Scientist: A phenylalanine on one of the target's helices meets two aromatic rings from our starting nanobody. The target is a DUF4939 domain-containing protein from Salvator merianae.

Target sequence: MRGCPEHAAGDHHPPMTSQEKPTPKLLLLPEKFDGSRDQLPAFLAQAQLYMQLRPEDFPSDHVKVAFLIGHLTGPAAKWAMPYLLQPSPLLANLNGFMQAMRETWGDPVQAETANRQVR

Starting nanobody: EVQLVESGGGVVQPGGSLRLSCVASRITLSDSFMAWYRQTPGNQRDWLATIFSGDIKVYADSVKGRFTVSRDNAKNTVYLQMNSLRPEDTALYYCRDFDYDYWGQGTLVTVSS

Predicted complex (target, then binder):
């Protein structure tokens, strides 16, 4: 059975559509993260850029962290599952969650170098 | 052409419940990120809840514990179950797909005091 194709003004008159017909967005996040350590910096940078370009879709750190988790696969997805099942405070703290990922999947050499470059 | 159609709005008394539906065409919702928003006249849209792939769900503090988002992949439909409704929940409710930058017509919820 065909669903409702379109409602001209919603169910009631007012200001209908404050939006016009849909325009597809291109997601900039290219690949899900599977735990490959050399890909973690690119994954985080691309995810952050994507979220910065669409602020209305990411109104809170909860949504941002859930977005990251939704882009995990394989070992990384399994690693993230406990955060969801025993709701961790990190679900509301984007910087904290990203740091947990760097501690788990980050390159130890690169992490040490980054600390030395913080000046 | 992708379309998202909201339905299930209506008039209810405070403390009541409603279930909103968002039916998608030409996309498979099981792989989509979907969100619910609401808007009152003269105000910006407020985010309420998001459901991601794998049924990961997040809620705004204002509705946490009262609203539940869910997905029925067989019907290609996302739901918003709204319980313990309050007069301030009166608004036009929208669903939104992260892959598309648009807003449908919405479905009106009125909670009369």
């Amino acid at each position: 059975m065909r669903g409702c194709p379109e409602h001209a003004a919603g169910d009631h008159h007012p200001p209908m559509t404050s939006q016009e017909k849909p325009t597809p967005k291109l997601l900039l996040l290219p690949e899900k993260f599977d735990g490959s350590r050399d890909q973690l910096p690119a994954f985080l940078a691309q995810a952050q850029l994507y979220m910065q370009l669409r602020p209305e879709d990411f109104p809170s750190d909860h949504v941002k962290v859930a977005f990251l988790i939704g882009h995990l696969t394989g070992p990384a997805a399994k690693w993230a599952m406990p955060y969801l099942l025993q709701p961790s405070p990190l679900l509301a703290n984007l910087n904290g969650f990203m740091q947990a990922m760097r501690e788990t999947w980050g390159d130890p050499v690169q992490a040490e170098t980054a600390n030395r470059q913080v000046r | 052409e992708v379309q998202l159609v909201e339905s299930g709005g209506g008039v209810v008394q405070p403390g009541g419940s409603l279930r909103l539906s968002c039916v998608a065409s030409r996309i498979t919702l099981s792989d989509s990120f979907m969100a619910w928003y609401r808007q009152t006249p003269g105000n910006q849209r407020d985010w309420l809840a998001t459901i991601f792939s794998g049924d990961i769900k997040v809620y705004a503090d204002s509705v946490k514990g009262r609203f539940t988002v869910s997905r029925d992949n067989a019907k290609n439909t996302v739901y918003l179950q709204m319980n313990s409704l309050r007069p301030e929940d009166t608004a036009l409710y929208y669903c939104r797909d992260f892959d598309y930058d648009y807003w449908g017509q919405g479905t009106l919820v009125t909670v009369s005091s």

Colleague: That is the target's F67, numbering sequentially along each chain rather than by an antibody scheme. Every structure and binding effect here is computed, not measured.

Scientist: The binder's F52, in CDR2, rests against the target's V63, A66 and F67. Is F52L worth synthesizing for tighter binding?

Colleague: No, it is predicted to bind worse, so the starting design stays. The candidate has no reliable pose. Perhaps this interface needs the ring's broad surface to settle.

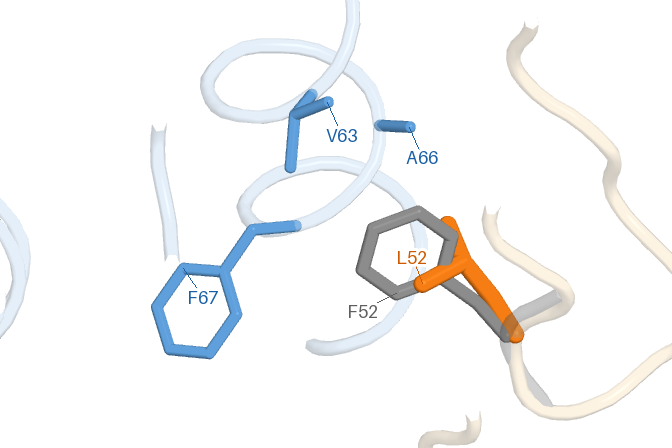
F52L overlaid on the earlier pose near V63, A66 and F67, with the old side chain gray, the new one orange and target residues blue. Only one of the repeated predictions is pictured each time, with dashes for its possible hydrogen bonds; the description keeps to bonds found in a majority of the models.

Scientist: In CDR3, F98 lies against the target's F58. Would F98S hold on more firmly?

Colleague: Yes, more firmly in the prediction, making it the best design so far. Serine only grazes the target's K25, Y50, R54 and D57, but the pose shifts and the binder's F33 reaches D57 and F58. Removing the bulky ring may let the binder seat better.

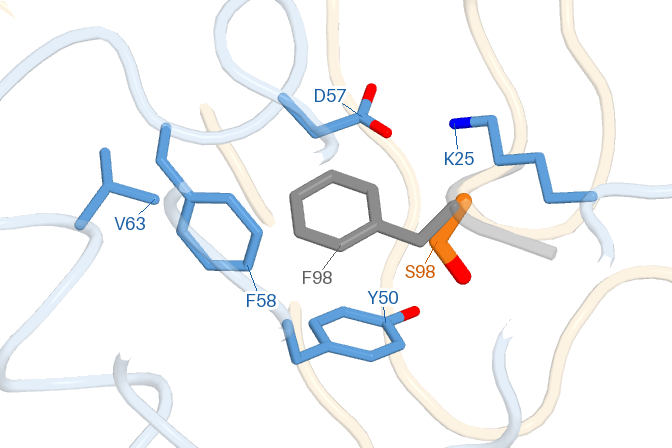
F98S with the target's K25, Y50, D57, F58 and V63.

Scientist: Also in CDR3, R96 forms a salt bridge with the target's D57 and sits near the like-charged K25, while Y100 touches its P24. What is your verdict on R96I+Y100E?

Colleague: Unfavourable; predicted binding falls sharply, with no dependable pose. Losing the salt bridge is a plausible cause, but the two changes cannot be separated.

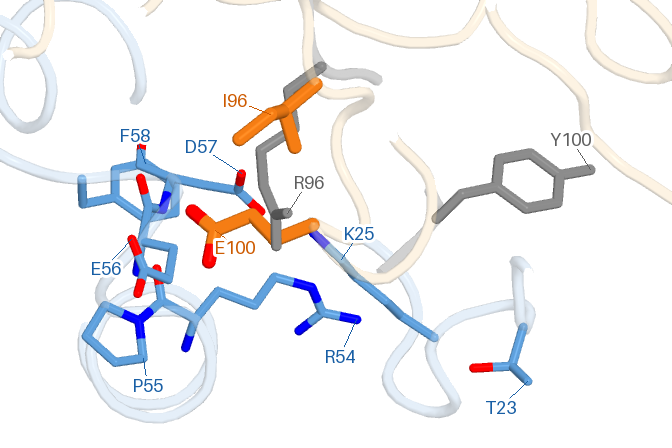
R96I+Y100E overlaid on the earlier pose, near the target's K25, R54, E56 and D57.

Scientist: Is Y100F worth making, given that tyrosine's contact with P24?

Colleague: Probably not; predicted binding looks unchanged, and tyrosine stays. Phenylalanine lies against the target's T23 and P24, so the hydroxyl seems dispensable.

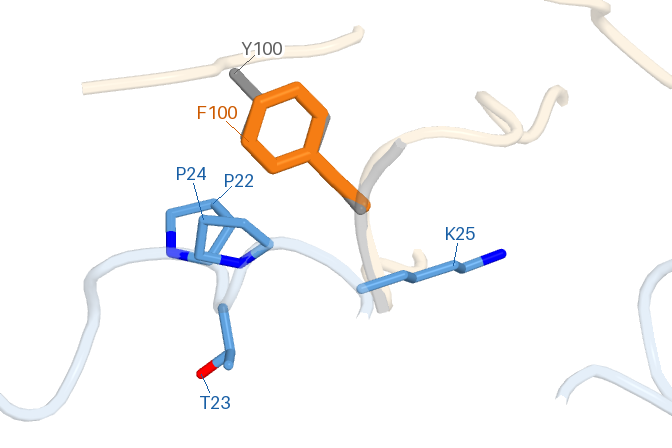
Y100F beside the target's P22, T23, P24 and K25.

Scientist: G54 in CDR2 has no consistent target contact. Would G54Y give a firmer hold?

Colleague: Yes, a much firmer predicted hold, and it joins F98S in the best design so far. Tyrosine covers the target's G70 and M81 and hydrogen bonds to the L72 backbone. As the pose shifts, the binder's S53 reaches G70, I56 reaches A66 and Y37 bonds to D57, though F33 leaves D57. The target's glycine probably leaves room for a ring to lie close against the helix.

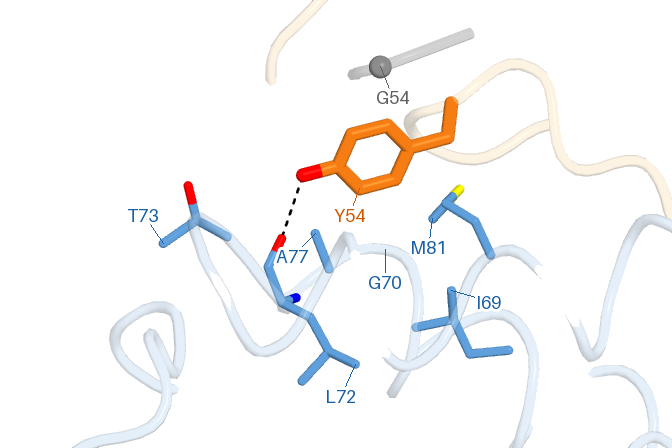
G54Y among the target's I69, G70, L72 and M81.

Scientist: Nearby, the binder's I56 touches the target's A66, I69 and L84, and its V58 touches H62 and V63. How do you judge I56L+V58I?

Colleague: Unfavourable; modelled binding drops steeply. Leucine loses I69, isoleucine trades V63 for A66, and the binder's Y54 comes off G70. Both changes keep the hydrophobic character, so shape seems to matter, though neither can be blamed alone.

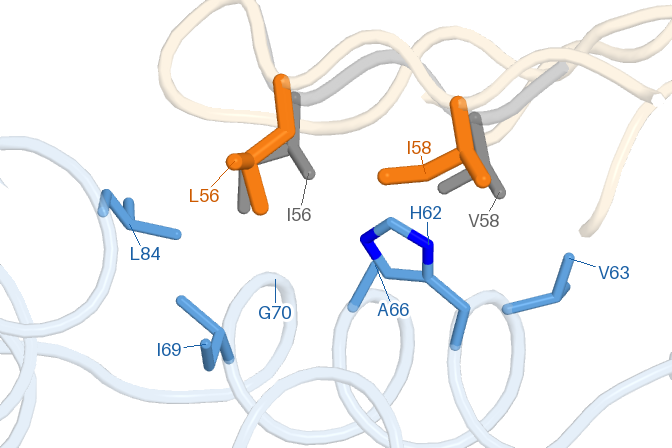
I56L+V58I against the target's H62, V63, A66, I69 and L84.

Scientist: The binder's Y100 now touches the target's P22. Is Y100L worth synthesizing?

Colleague: Probably not; binding is predicted to stay level, so it is not kept. The pose shifts and leucine finds no lasting contact, suggesting the ring contributes little.

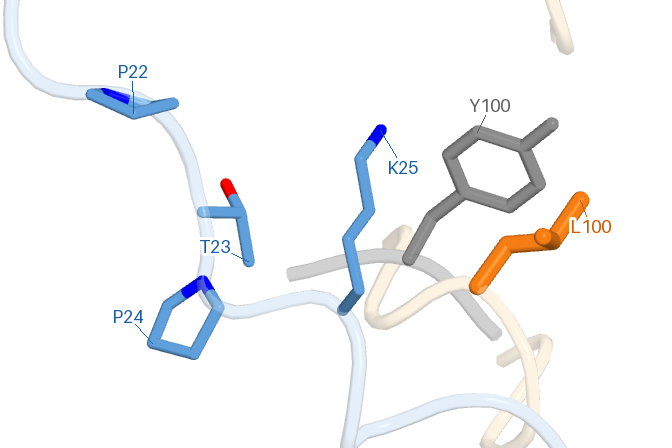
Y100L near the target's P22, T23, P24 and K25.

Scientist: The binder's F52 still meets V63, A66 and F67, while Y54 meets G70, M81 and the L72 backbone. Would F52S+Y54H grip more firmly?

Colleague: No, far less firmly by prediction. Serine only brushes A66. Histidine touches I69 and G70 and bonds to the I69 and L72 backbones, but misses M81. In the shifted pose, the binder's F33 and T50 reach V63 while S53 leaves G70. The added contacts apparently cannot replace the lost hydrophobic surface.

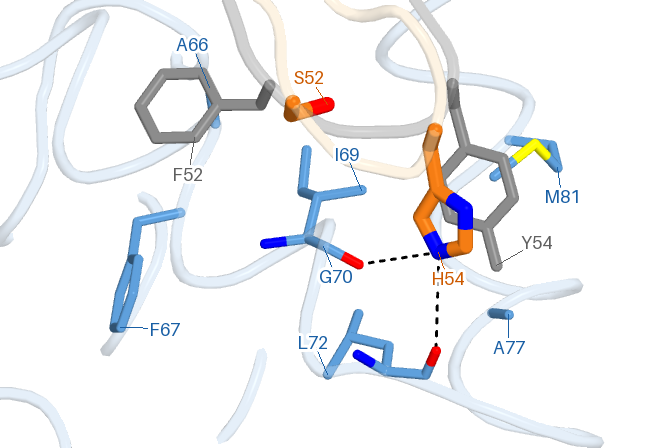
F52S+Y54H with the target's A66, F67, I69, G70, L72 and M81.

Scientist: F33 in CDR1 sits among the target's Y50, F58 and F67. What is the verdict on F33I?

Colleague: Unfavourable; computed binding goes far down. Isoleucine keeps only F67, the pose moves, and the binder's S98 loses a backbone hydrogen bond to Y50. A ring is probably needed to span this aromatic cluster.

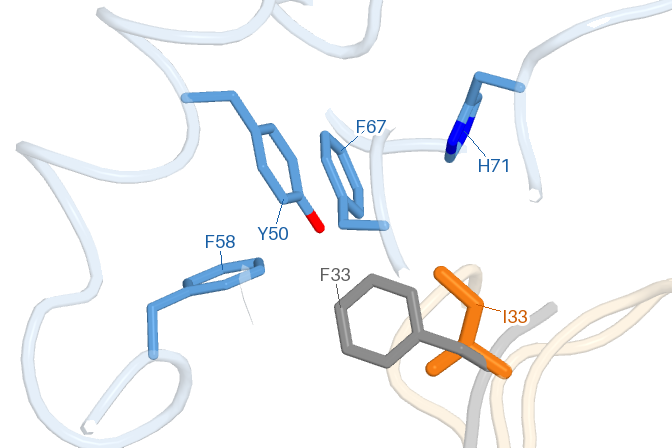
F33I facing the target's Y50, F58, F67 and H71.

Scientist: With F33 in that cluster and I56 on the target's A66, I69 and L84, is F33N+I56Q worth making?

Colleague: No, it is expected to bind far worse, and no trustworthy pose emerges. Polar amides likely suit these hydrophobic patches poorly, though their separate effects are unknown.

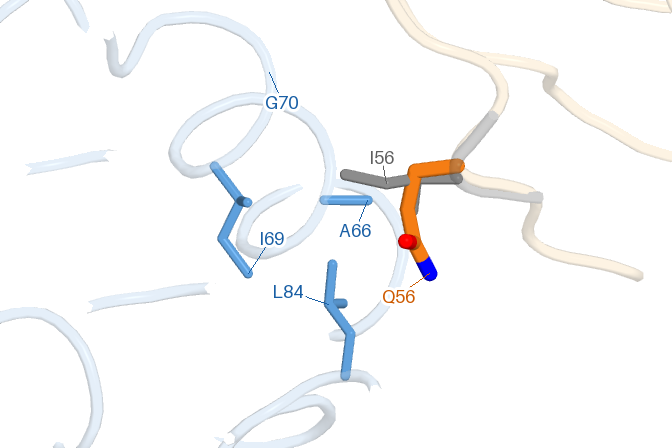
I56Q overlaid on the earlier pose beside the target's A66, I69, G70 and L84.

Scientist: The binder's Y54 contacts G70, M81 and L72, and R96, still near K25, now pairs with the target's E56 and D57. Would Y54Q+R96Q hold more tightly?

Colleague: No, the predicted hold is much weaker, and the pose is too uncertain to read. Glutamine supplies neither a ring nor a positive charge, and either loss could be responsible.

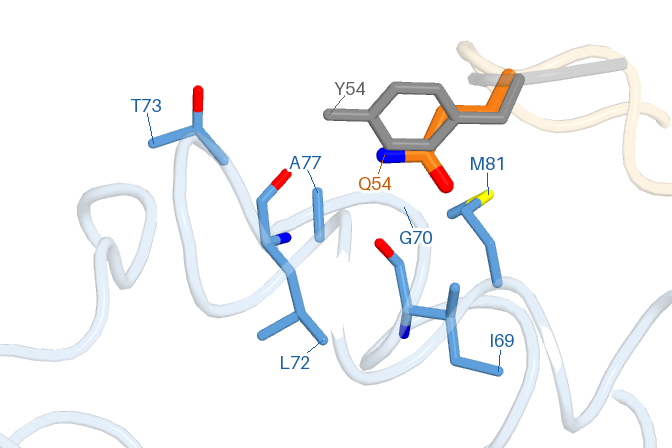
Y54Q overlaid on the earlier pose near the target's G70, L72 and M81.

Scientist: How would you rate Y54S+I56W, replacing the tyrosine on the target's G70, M81 and L72 and the isoleucine on A66, I69 and L84?

Colleague: Unfavourable; predicted binding falls a long way. Tryptophan keeps isoleucine's partners and adds L91, but serine has no stable contact. The pose shifts, separating the binder's Y37 from D57 and S53 from G70. Bulk at 56 apparently cannot replace the tyrosine, and may itself disturb the fit.

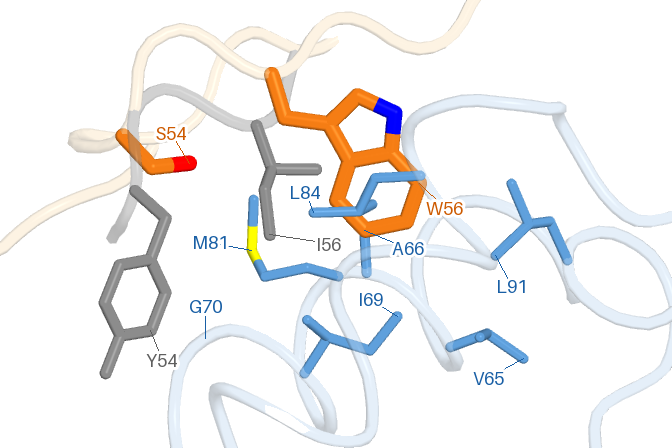
Y54S+I56W with the target's A66, I69, G70, M81, L84 and L91.

Scientist: The binder's S53 touches G70, next to F52 on V63, A66 and F67. Is F52L+S53R worth synthesizing?

Colleague: Yes, likely; predicted binding improves, and both changes enter the best design so far. Leucine keeps A66 and F67, while the binder's F33 picks up V63 and D57. Arginine lies on G70 and hydrogen bonds to its backbone, despite the target's positive K32 nearby. In the framework, R45 gains a salt bridge to the target's E56, while Y37 loses its bond to D57.

Scientist: But F52L alone was predicted to hurt.

Colleague: That was before F98S and G54Y. Those changes or the arginine may make leucine acceptable, but S53R never appears alone, so credit goes to the pair.

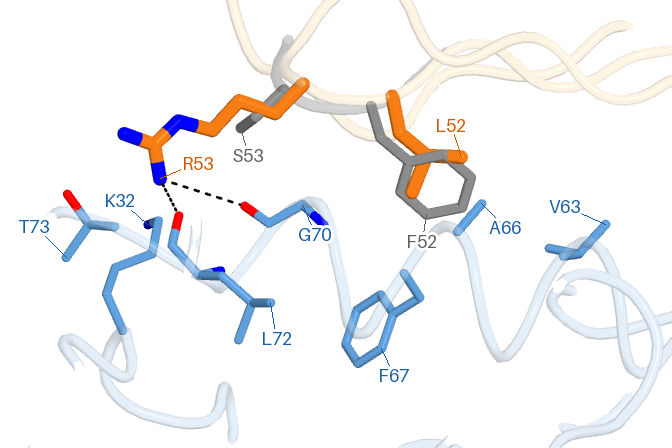
F52L+S53R with the target's K32, V63, A66, F67 and G70.

Scientist: D31 in CDR1 has no regular contact, and D99 in CDR3 only skims the target's K25, L29 and Y50. Would D31N+D99Y hold more firmly?

Colleague: No, about as firmly as before in the model, so neither is kept. Asparagine stays unengaged, while tyrosine touches the target's L29 and H71 and hydrogen bonds to H71. The pose shifts and the binder's R45 loses its salt bridge, perhaps offsetting that gain.

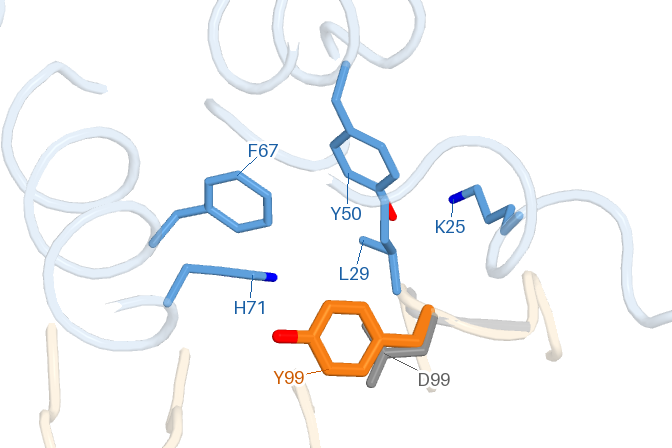
D99Y from the paired candidate, near the target's K25, L29, Y50 and H71.

Scientist: And your verdict on D99Y alone, replacing that lightly engaged aspartate?

Colleague: Neutral; predicted binding is flat, and aspartate stays. Tyrosine makes the same contacts, and the binder's D31 pairs with the target's K32, while the R45 bridge again disappears. More contacts need not mean a better interface.

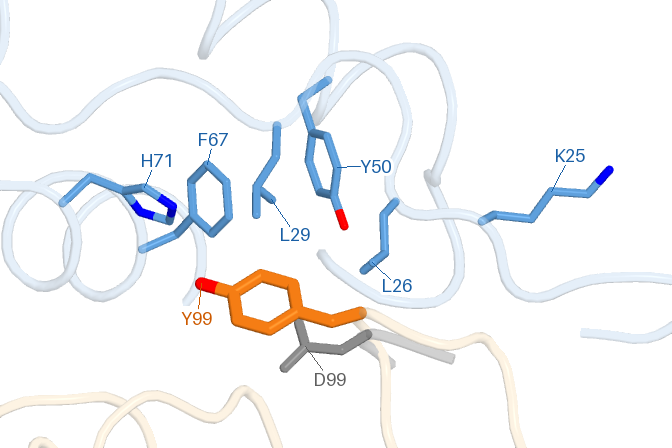
D99Y alone, beside the target's K25, L29, Y50 and H71.

Scientist: The binder's own L29, in CDR1, makes no persistent contact. Is L29I worth making?

Colleague: Probably not; expected binding is about the same, so leucine stays. Isoleucine is equally uninvolved. The R45 bridge vanishes here too, suggesting it matters little.

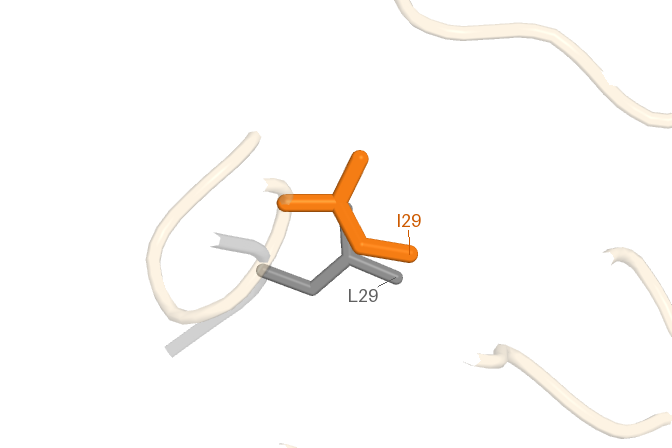
L29I, with no target residue close enough to draw.

Scientist: The binder's Y54 now touches I69 as well as G70, M81 and L72, and I56 remains on A66, I69 and L84. Would Y54K+I56V hold better?

Colleague: No, much less firmly according to the prediction. Lysine keeps only G70, and valine loses I69. The binder's R53 moves to H71, away from K32, and gives up its bond to G70; the R45 bridge also goes. Together these side chains probably cover too little of the helix.

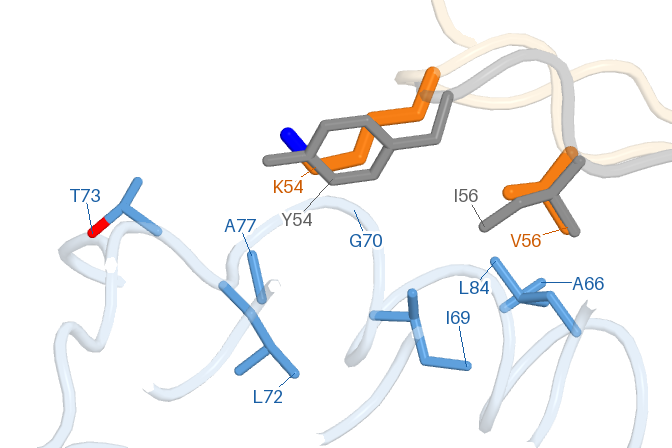
Y54K+I56V with the target's A66, I69, G70, L72 and L84.

Scientist: In this pose the binder's Y100 only grazes the target's K25. What is the verdict on Y100F here?

Colleague: Neutral; modelled binding is level, and tyrosine stays. Phenylalanine just brushes T23, and the R45 bridge drops out. This position seems peripheral.

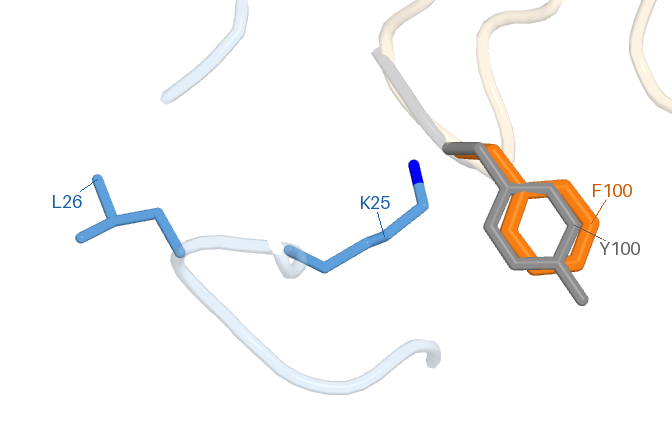
Y100F near the target's K25 and L26.

Scientist: Which design comes out best overall?

Colleague: F52L+S53R+G54Y+F98S, predicted to bind far better than the start, with a confidently modelled interface.

Final nanobody: EVQLVESGGGVVQPGGSLRLSCVASRITLSDSFMAWYRQTPGNQRDWLATILRYDIKVYADSVKGRFTVSRDNAKNTVYLQMNSLRPEDTALYYCRDSDYDYWGQGTLVTVSS

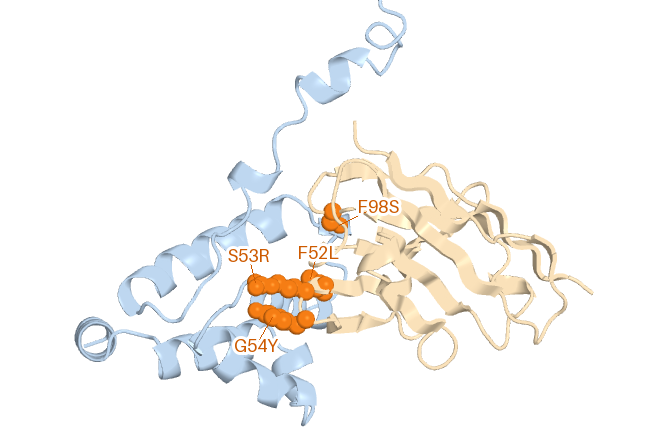
The final complex, with the target pale blue, the binder pale orange and side chains that differ from the start as orange spheres.

Scientist: So what does this target want from a binder?

Colleague: The predictions favor close hydrophobic cover of the target's helix from H62 to G70. That means phenylalanine at binder position 33, by F58 and F67, and tyrosine at 54, spanning G70 and M81 and bonding to the L72 backbone. I56 and V58 fit alongside, with framework W47 on P59 and V63. Position 52 appears to need a hydrophobic side chain, with leucine favored only in the later design alongside R53.

At the target's acidic E56 and D57, the predictions favor serine over a bulky ring at binder position 98, and keeping R96, although its role is never isolated. The changes tried at binder positions 29, 31 and 99, and hydrophobic swaps at 100, offer little. They argue against removing the ring at 33, replacing the tyrosine at 54 or reshaping 56 and 58, with the caution that the evidence against those CDR2 changes comes from pairs.